This report follows a nanobody, a single-domain antibody fragment, as it is mutated against a peptidase inhibitor family I36 protein from Frankia gtarii. The target sequence may be one domain of that protein. Residues are numbered sequentially along each chain shown.

Target sequence: PAPGFSTAPTKSGRNDGGGSATHLDGVCNLYSTGDGDLCLWYFQKYWGSHADFYVSDNNLNNNTFSSLGIGQGSQVGNNAESAWNYDQHLTARVYTGVNSTGTWGTISPSSGGDFTSTFINNVESFIWT

Starting design: QVQLVESGGGLVQAGGSLRLSCAASGAISSLDAVTWFRQAPGKEREFVAAVLTEGGRTTYLPSVKGRFTISRDNAKNTVYLQMSSLKPEDTAVYYCGGANPNGEPGVNEYKYWGQGTQVTVSS

The structures here are computed, and so is every verdict on binding; nothing has been measured.

In the starting model, the nanobody sits on a largely aromatic, loop-rich face of the target. Target W47 is the hub: binder residues D32 and A33 (CDR1), L52 (CDR2), and P101 and E109 (CDR3) all lie against it, and E109 also hydrogen-bonds to it. P105 in CDR3 reaches target W41, Y46 and W84. On the other side, A50 and T59 in CDR2 cover target I70, while framework residues F37, R45, F47 and P62 line the stretch from L68 to G73. The backbone of F47 hydrogen-bonds to target Q72.

Each round applies its mutations to the running best, which is replaced only when the prediction favors the variant.

## Round 1: L52->F

L52 in CDR2 rests against target F43 and W47, and the mutation trades its branched aliphatic side chain for an aromatic ring. With L52->F installed, the binder is predicted to prove an inferior one. The model gives no reliable placement for F52, so its contacts cannot be read. A plausible reason is that the larger, flat ring fits poorly where leucine sits. L52 stays.

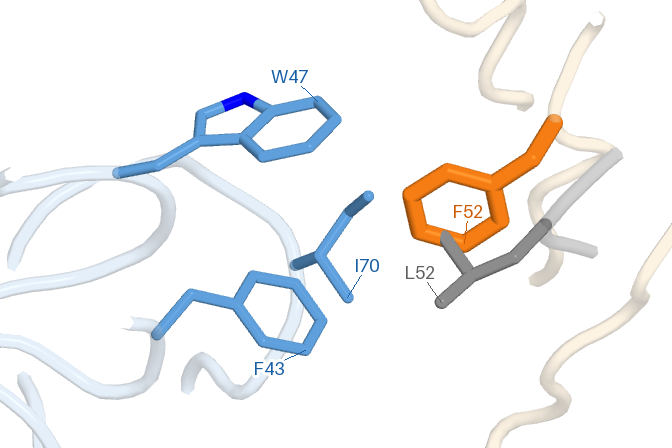
Close-up of L52->F near target F43, W47 and I70, with the old side chain gray, the new one orange and the target's residues blue. Each close-up shows one of several predicted models, with close polar atoms joined by dashes; some don't hold up in repeat predictions, and the text doesn't count them.

## Round 2: P101->R

P101 in CDR3 is a compact residue lying against target W47. Once P101->R is in the sequence, predicted affinity is higher. R101 keeps the contact with W47 and adds one with target K45. The gain probably comes from the longer side chain covering more of the target, since two positive charges side by side would not be expected to help. R101 is carried forward in the new running best.

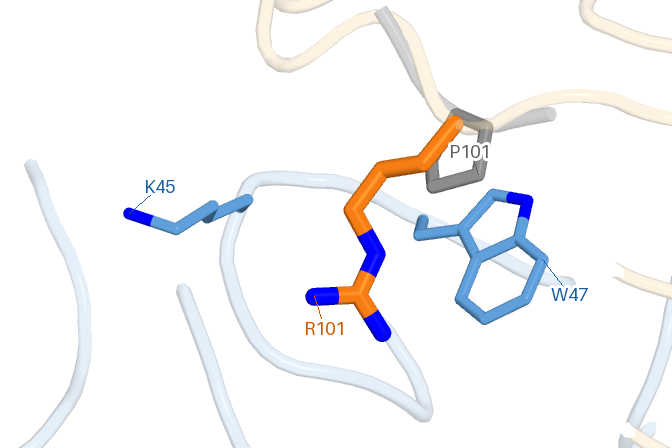
Close-up of P101->R beside target K45 and W47.

## Round 3: D32->S

D32 in CDR1 touches target W47. The mutation removes its negative charge and leaves a small polar side chain. Swap in D32->S and the binder ends up, by prediction, holding the target about as well as the running best. S32 still meets W47, which suggests that the charge at this position matters little. The running best keeps D32.

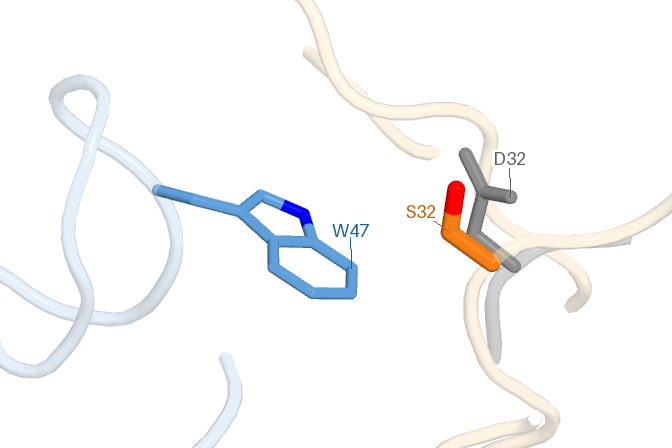
Close-up of D32->S beside target W47.

## Round 4: A33->Y

A33, also in CDR1, places a very small side chain against target W47. Tyrosine puts a bulky phenol there. Computationally, the binder carrying A33->Y compares very unfavorably with the running best, a large predicted loss. Y33 has no dependable position in the model. The likely problem is size: where alanine sits close to W47, there may be no room for a large ring. A33 stays.

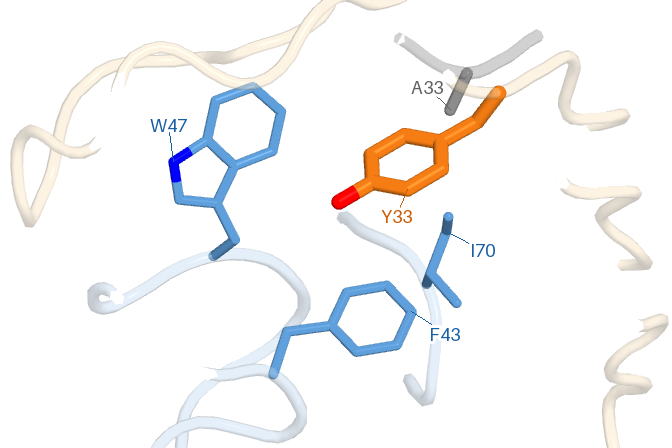
Close-up of A33->Y near target F43, W47 and I70.

## Round 5: L52->W

This round returns to L52, which touches target F43 and W47, and tries the largest aromatic side chain. According to the prediction, L52->W makes the binder worse at holding the target. W52 meets the same two residues, but the hydrogen bond between binder E109 and target W47 disappears. The bulkier side chain may be disturbing its surroundings, so keeping the local contacts is not enough. L52 remains in the running best.

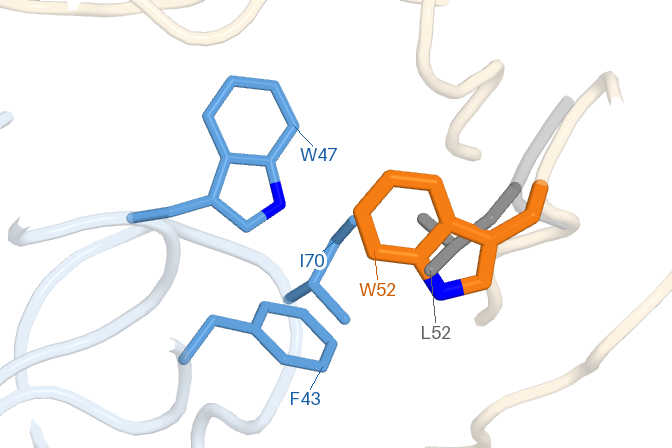
Close-up of L52->W near target F43, W47 and I70.

## Round 6: R57->Y, R101->E and G106->T

Three mutations arrive together. R57 in CDR2 makes only slight contact with target Y42, F43 and E81. R101 lies against target K45 and W47. G106 in CDR3 grazes target W41 and Y86. If the binder is given all three, it will likely bind the target far worse. None of the new side chains can be placed with confidence, so the contacts offer no explanation, and the loss cannot be assigned to any one mutation. The running best is unchanged.

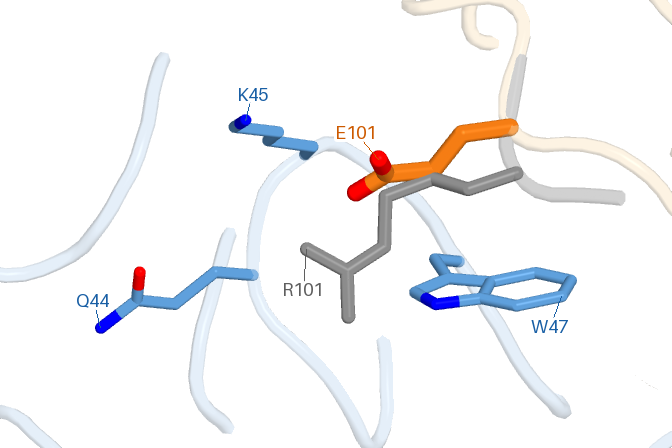
Close-up of R101->E, one of the three mutations, near target Q44, K45 and W47.

## Round 7: E109->P

E109 in CDR3 both hydrogen-bonds to target W47 and lies against it. Proline has no acidic group to offer. With E109->P installed, the binder is predicted to be an inferior one. P109 still touches W47, but the hydrogen bond is gone, and that loss is the likely reason. E109 stays.

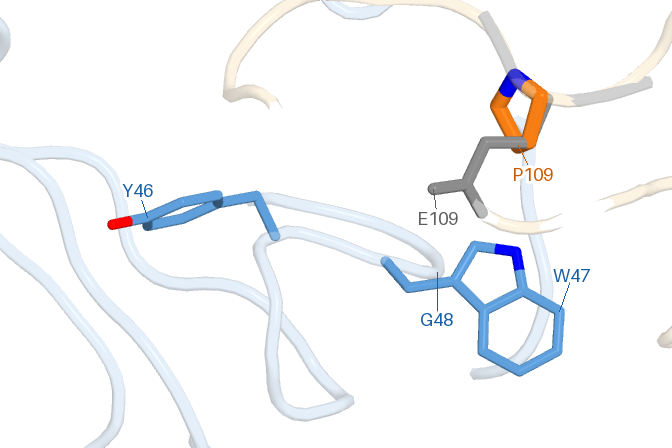
Close-up of E109->P near target Y46, W47 and G48.

## Round 8: A50->Y, G103->I and Y110->W

A50 in CDR2 is a small residue against target I70. In CDR3, G103 skims target K45 and Y46, and Y110 skims I70. All three positions receive larger side chains. Once the trio is in the sequence, predicted affinity is far lower. The model places none of the new residues reliably. Added bulk at three positions near the target is a reasonable suspect, though no single mutation can be blamed. None is kept.

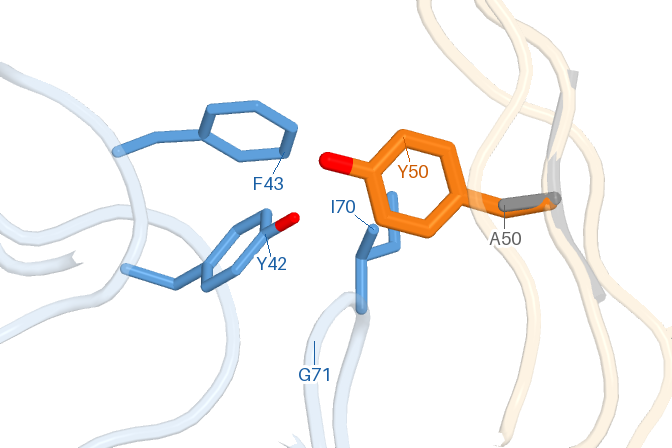
Close-up of A50->Y, with the variant laid onto the earlier design's pose, near target Y42, F43, I70 and G71.

## Round 9: R57->Y

Here one mutation from round 6 is tested alone. R57 has only light contact with target Y42, F43 and E81. Swap in R57->Y and the binder ends up, by prediction, a weaker one. Y57 settles against F43, a firmer contact than arginine has, but the neighboring binder residue T59 loses its contact with target Y42. The aromatic ring's gain seems not to repay that loss. R57 stays.

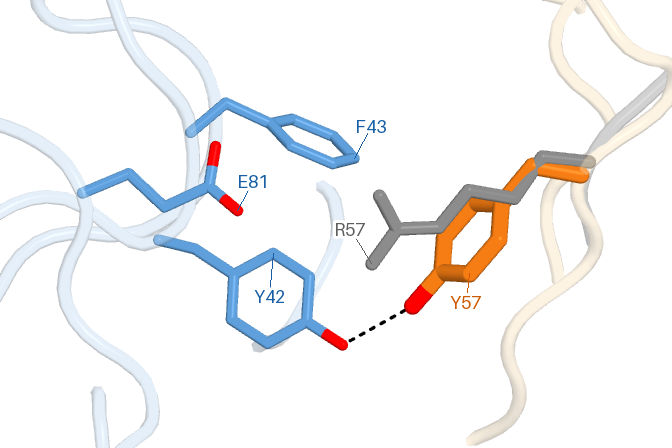
Close-up of R57->Y near target Y42, F43 and E81.

## Round 10: R101->G

R101, carried since round 2, lies against target K45 and W47. Glycine removes the side chain altogether. Computationally, the binder carrying R101->G compares unfavorably with the running best. G101 keeps only a faint contact with W47 and none with K45. This fits the inference that the long arginine side chain earns its place by coverage. R101 stays.

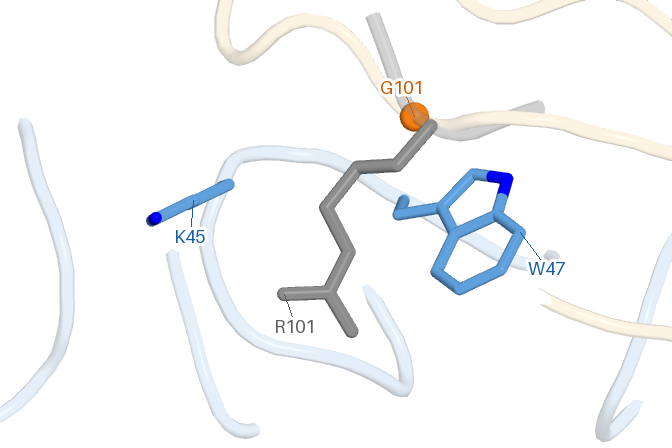
Close-up of R101->G beside target K45 and W47.

## Round 11: R57->A

R57 is cut back to a single methyl group, giving up its light contacts with target Y42, F43 and E81. According to the prediction, R57->A makes the binder neither clearly better nor clearly worse at holding the target. A57 has no lasting contact with it. Arginine's side chain therefore appears to contribute little here. The running best keeps R57.

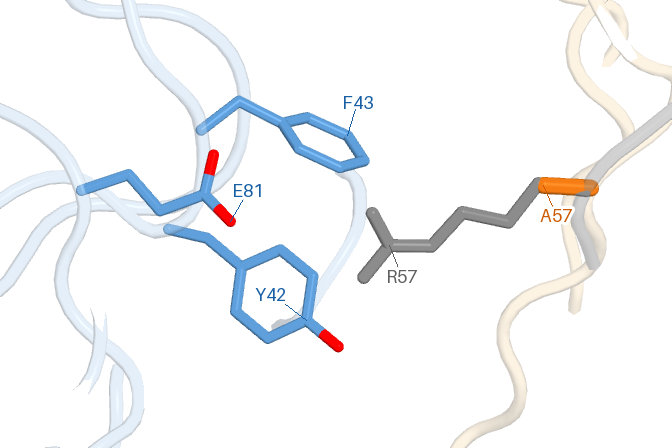
Close-up of R57->A near target Y42, F43 and E81.

## Round 12: P105->V

P105 in CDR3 sits among target W41, Y46 and W84. Valine is also compact and nonpolar. If the binder is given P105->V, it will likely bind the target about as well as before. V105 keeps all three contacts and adds Y86, with no clear predicted benefit. Either nonpolar side chain seems to suit this aromatic patch. The running best keeps P105.

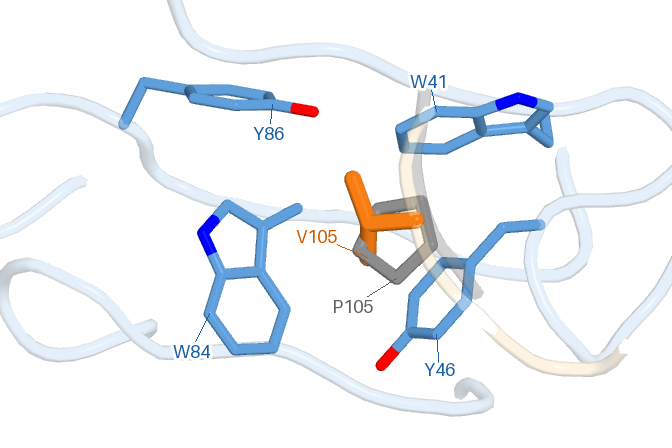
Close-up of P105->V among target W41, Y46, W84 and Y86.

## Round 13: A50->I, T59->D and G106->P

A50 touches target I70, T59 touches Y42 and I70, and G106 grazes W41 and Y86. With all three mutations installed, the binder is predicted to prove inferior, and its pose shifts. I50 now meets F43 and W47, D59 meets F43 and I70, and P106 meets W41 and Y46. Binder E54 also gains a salt bridge with target K45. In exchange, F47 loses its backbone hydrogen bond to Q72, and P62 loses G73. The new contacts apparently do not compensate, and the three mutations cannot be separated. None is kept.

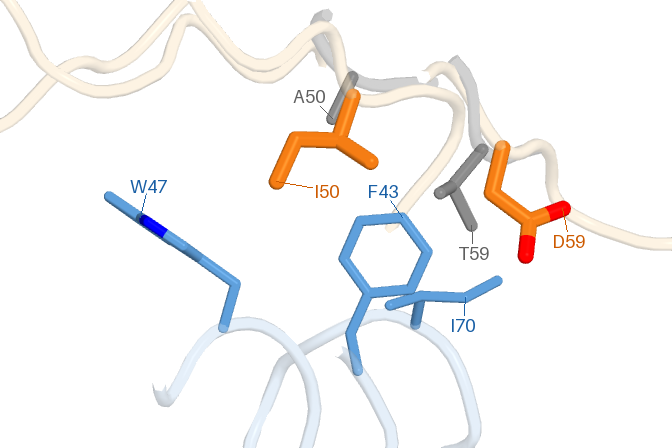
Close-up of T59->D and A50->I, with the old binder laid onto the new pose, near target F43, W47 and I70.

## Round 14: A50->I, P105->D and G106->I

A50 again starts against target I70, P105 among W41, Y46 and W84, and G106 at the edge of W41 and Y86. Once these mutations are in the sequence, predicted affinity is far lower. None of the three new residues has a trustworthy position. A charged aspartate amid aromatic residues is a likely contributor, but the combination does not isolate it. The running best stands.

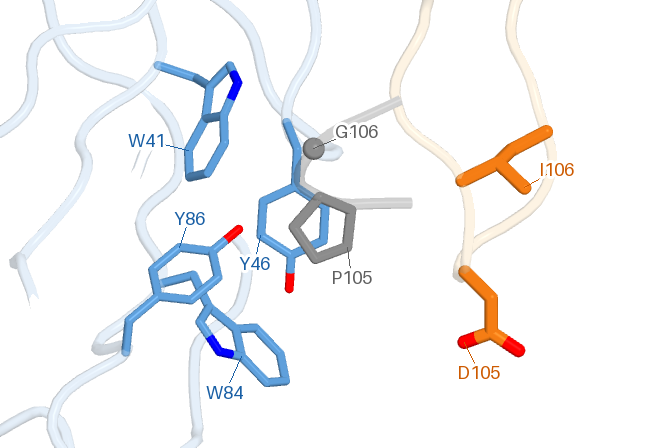
Close-up of P105->D and G106->I, with the variant laid onto the earlier design's pose, near target W41, Y46, W84 and Y86.

## Round 15: A50->I, L52->Y and R57->H

These CDR2 residues start with A50 on target I70, L52 on F43 and W47, and R57 lightly touching Y42, F43 and E81. Swap in all three and the binder ends up, by prediction, weaker, in a shifted pose. Y52 gains hydrogen bonds to E81 and to the backbone of Q44, and H57 also hydrogen-bonds to E81. Meanwhile I50 moves to F43, F37 leaves L68, and F47 loses its backbone hydrogen bond to Q72. The added polar contacts seem not to pay for the disrupted framework side. None of the trio is kept.

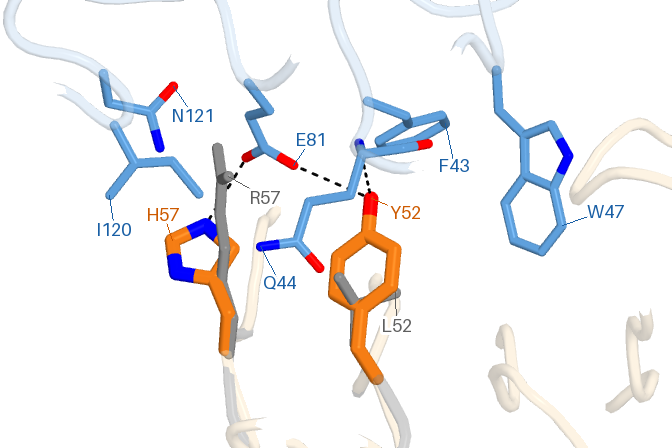
Close-up of L52->Y and R57->H, with the old binder laid onto the new pose, near target F43, Q44, W47, E81, I120 and N121.

## Round 16: T59->R, R101->K and E104->F

T59 touches target Y42 and I70, R101 touches K45 and W47, and E104 in CDR3 grazes K45 and Y46. Computationally, the binder carrying all three performs comparably to the running best. R59 keeps both contacts and adds a hydrogen bond to Y42, while K101 keeps W47 but gives up K45. F104 only skims Y46. Gains and losses may cancel, though the set cannot show which matter. The running best is unchanged.

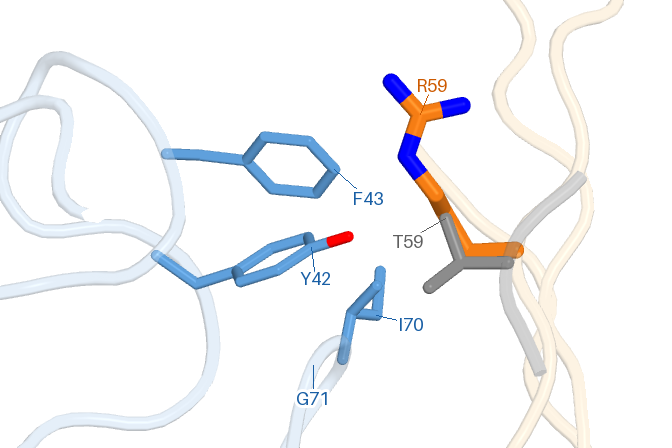
Close-up of T59->R near target Y42, F43, I70 and G71.

## Round 17: A50->S, R57->K and E109->D

Three close substitutions come together: A50, against target I70, gains a hydroxyl; R57, lightly touching Y42, F43 and E81, stays positive; E109, hydrogen-bonded to W47 and resting against it, becomes a shorter acid. According to the prediction, the trio makes the binder better at holding the target. S50 still meets I70, D109 keeps both interactions with W47, and K57 grazes only Y42 and F43. The contacts barely change, so they do not explain the gain, nor can it be credited to one mutation. All three are carried forward.

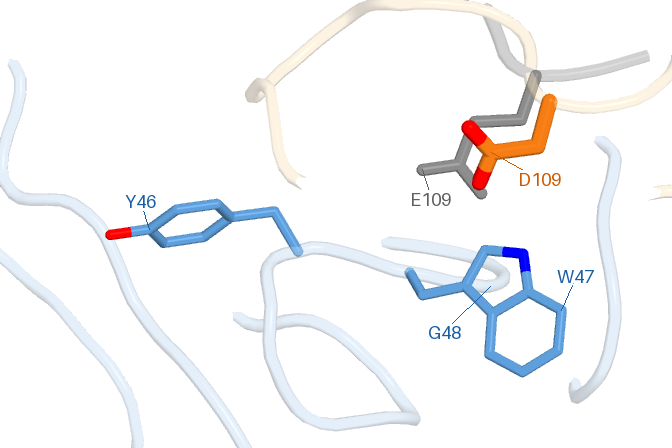
Close-up of E109->D near target Y46, W47 and G48.

## The final design

The overall best is the round 17 variant, which combines P101->R with A50->S, R57->K and E109->D.

Final design: QVQLVESGGGLVQAGGSLRLSCAASGAISSLDAVTWFRQAPGKEREFVASVLTEGGKTTYLPSVKGRFTISRDNAKNTVYLQMSSLKPEDTAVYYCGGANRNGEPGVNDYKYWGQGTQVTVSS

It is predicted to bind far better than the starting design, though its modelled interface carries only moderate confidence. Whether it binds in reality is unknown.

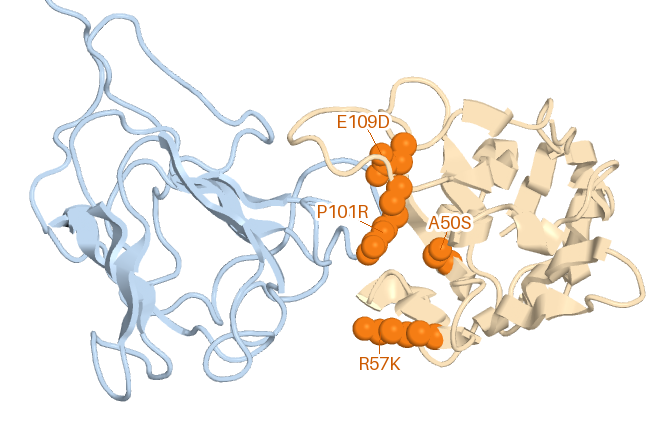
The whole final complex, with the target pale blue, the binder pale orange, and the side chains that differ from the start shown as orange spheres.

## What this target wants from a binder

The predictions favor a binder built around target W47. Position 101 does best with a long, positively charged side chain: arginine beats both proline and glycine, and lysine appears in a set that holds even. Position 109 favors an acid that can hydrogen-bond to W47; proline loses that bond, while aspartate keeps it in the winning trio. Position 33 should stay small, since tyrosine is costly. Position 32 is tolerant, with serine matching aspartate.

In CDR2, leucine suits position 52 between F43 and W47. Phenylalanine and tryptophan each weaken predicted binding, and tyrosine appears only in a losing set. Position 50, facing I70, seems to want a small residue: alanine and serine feature in the best designs, while isoleucine and tyrosine occur only in losing combinations. Position 57 does not need its arginine, but tyrosine there is unfavorable.

Position 105 needs a compact nonpolar side chain among the aromatic residues, whether proline or valine; aspartate is suspect, though untested alone. Glycine at 106 is best left in place, as every replacement came in a losing set, again without isolation.

Finally, protect the framework contacts along L68 to G73. Both shifted poses that lose the hydrogen bond from F47's backbone to Q72 are predicted to be weaker, even with new contacts elsewhere. Extra contacts, then, are not a reliable sign of a better binder here.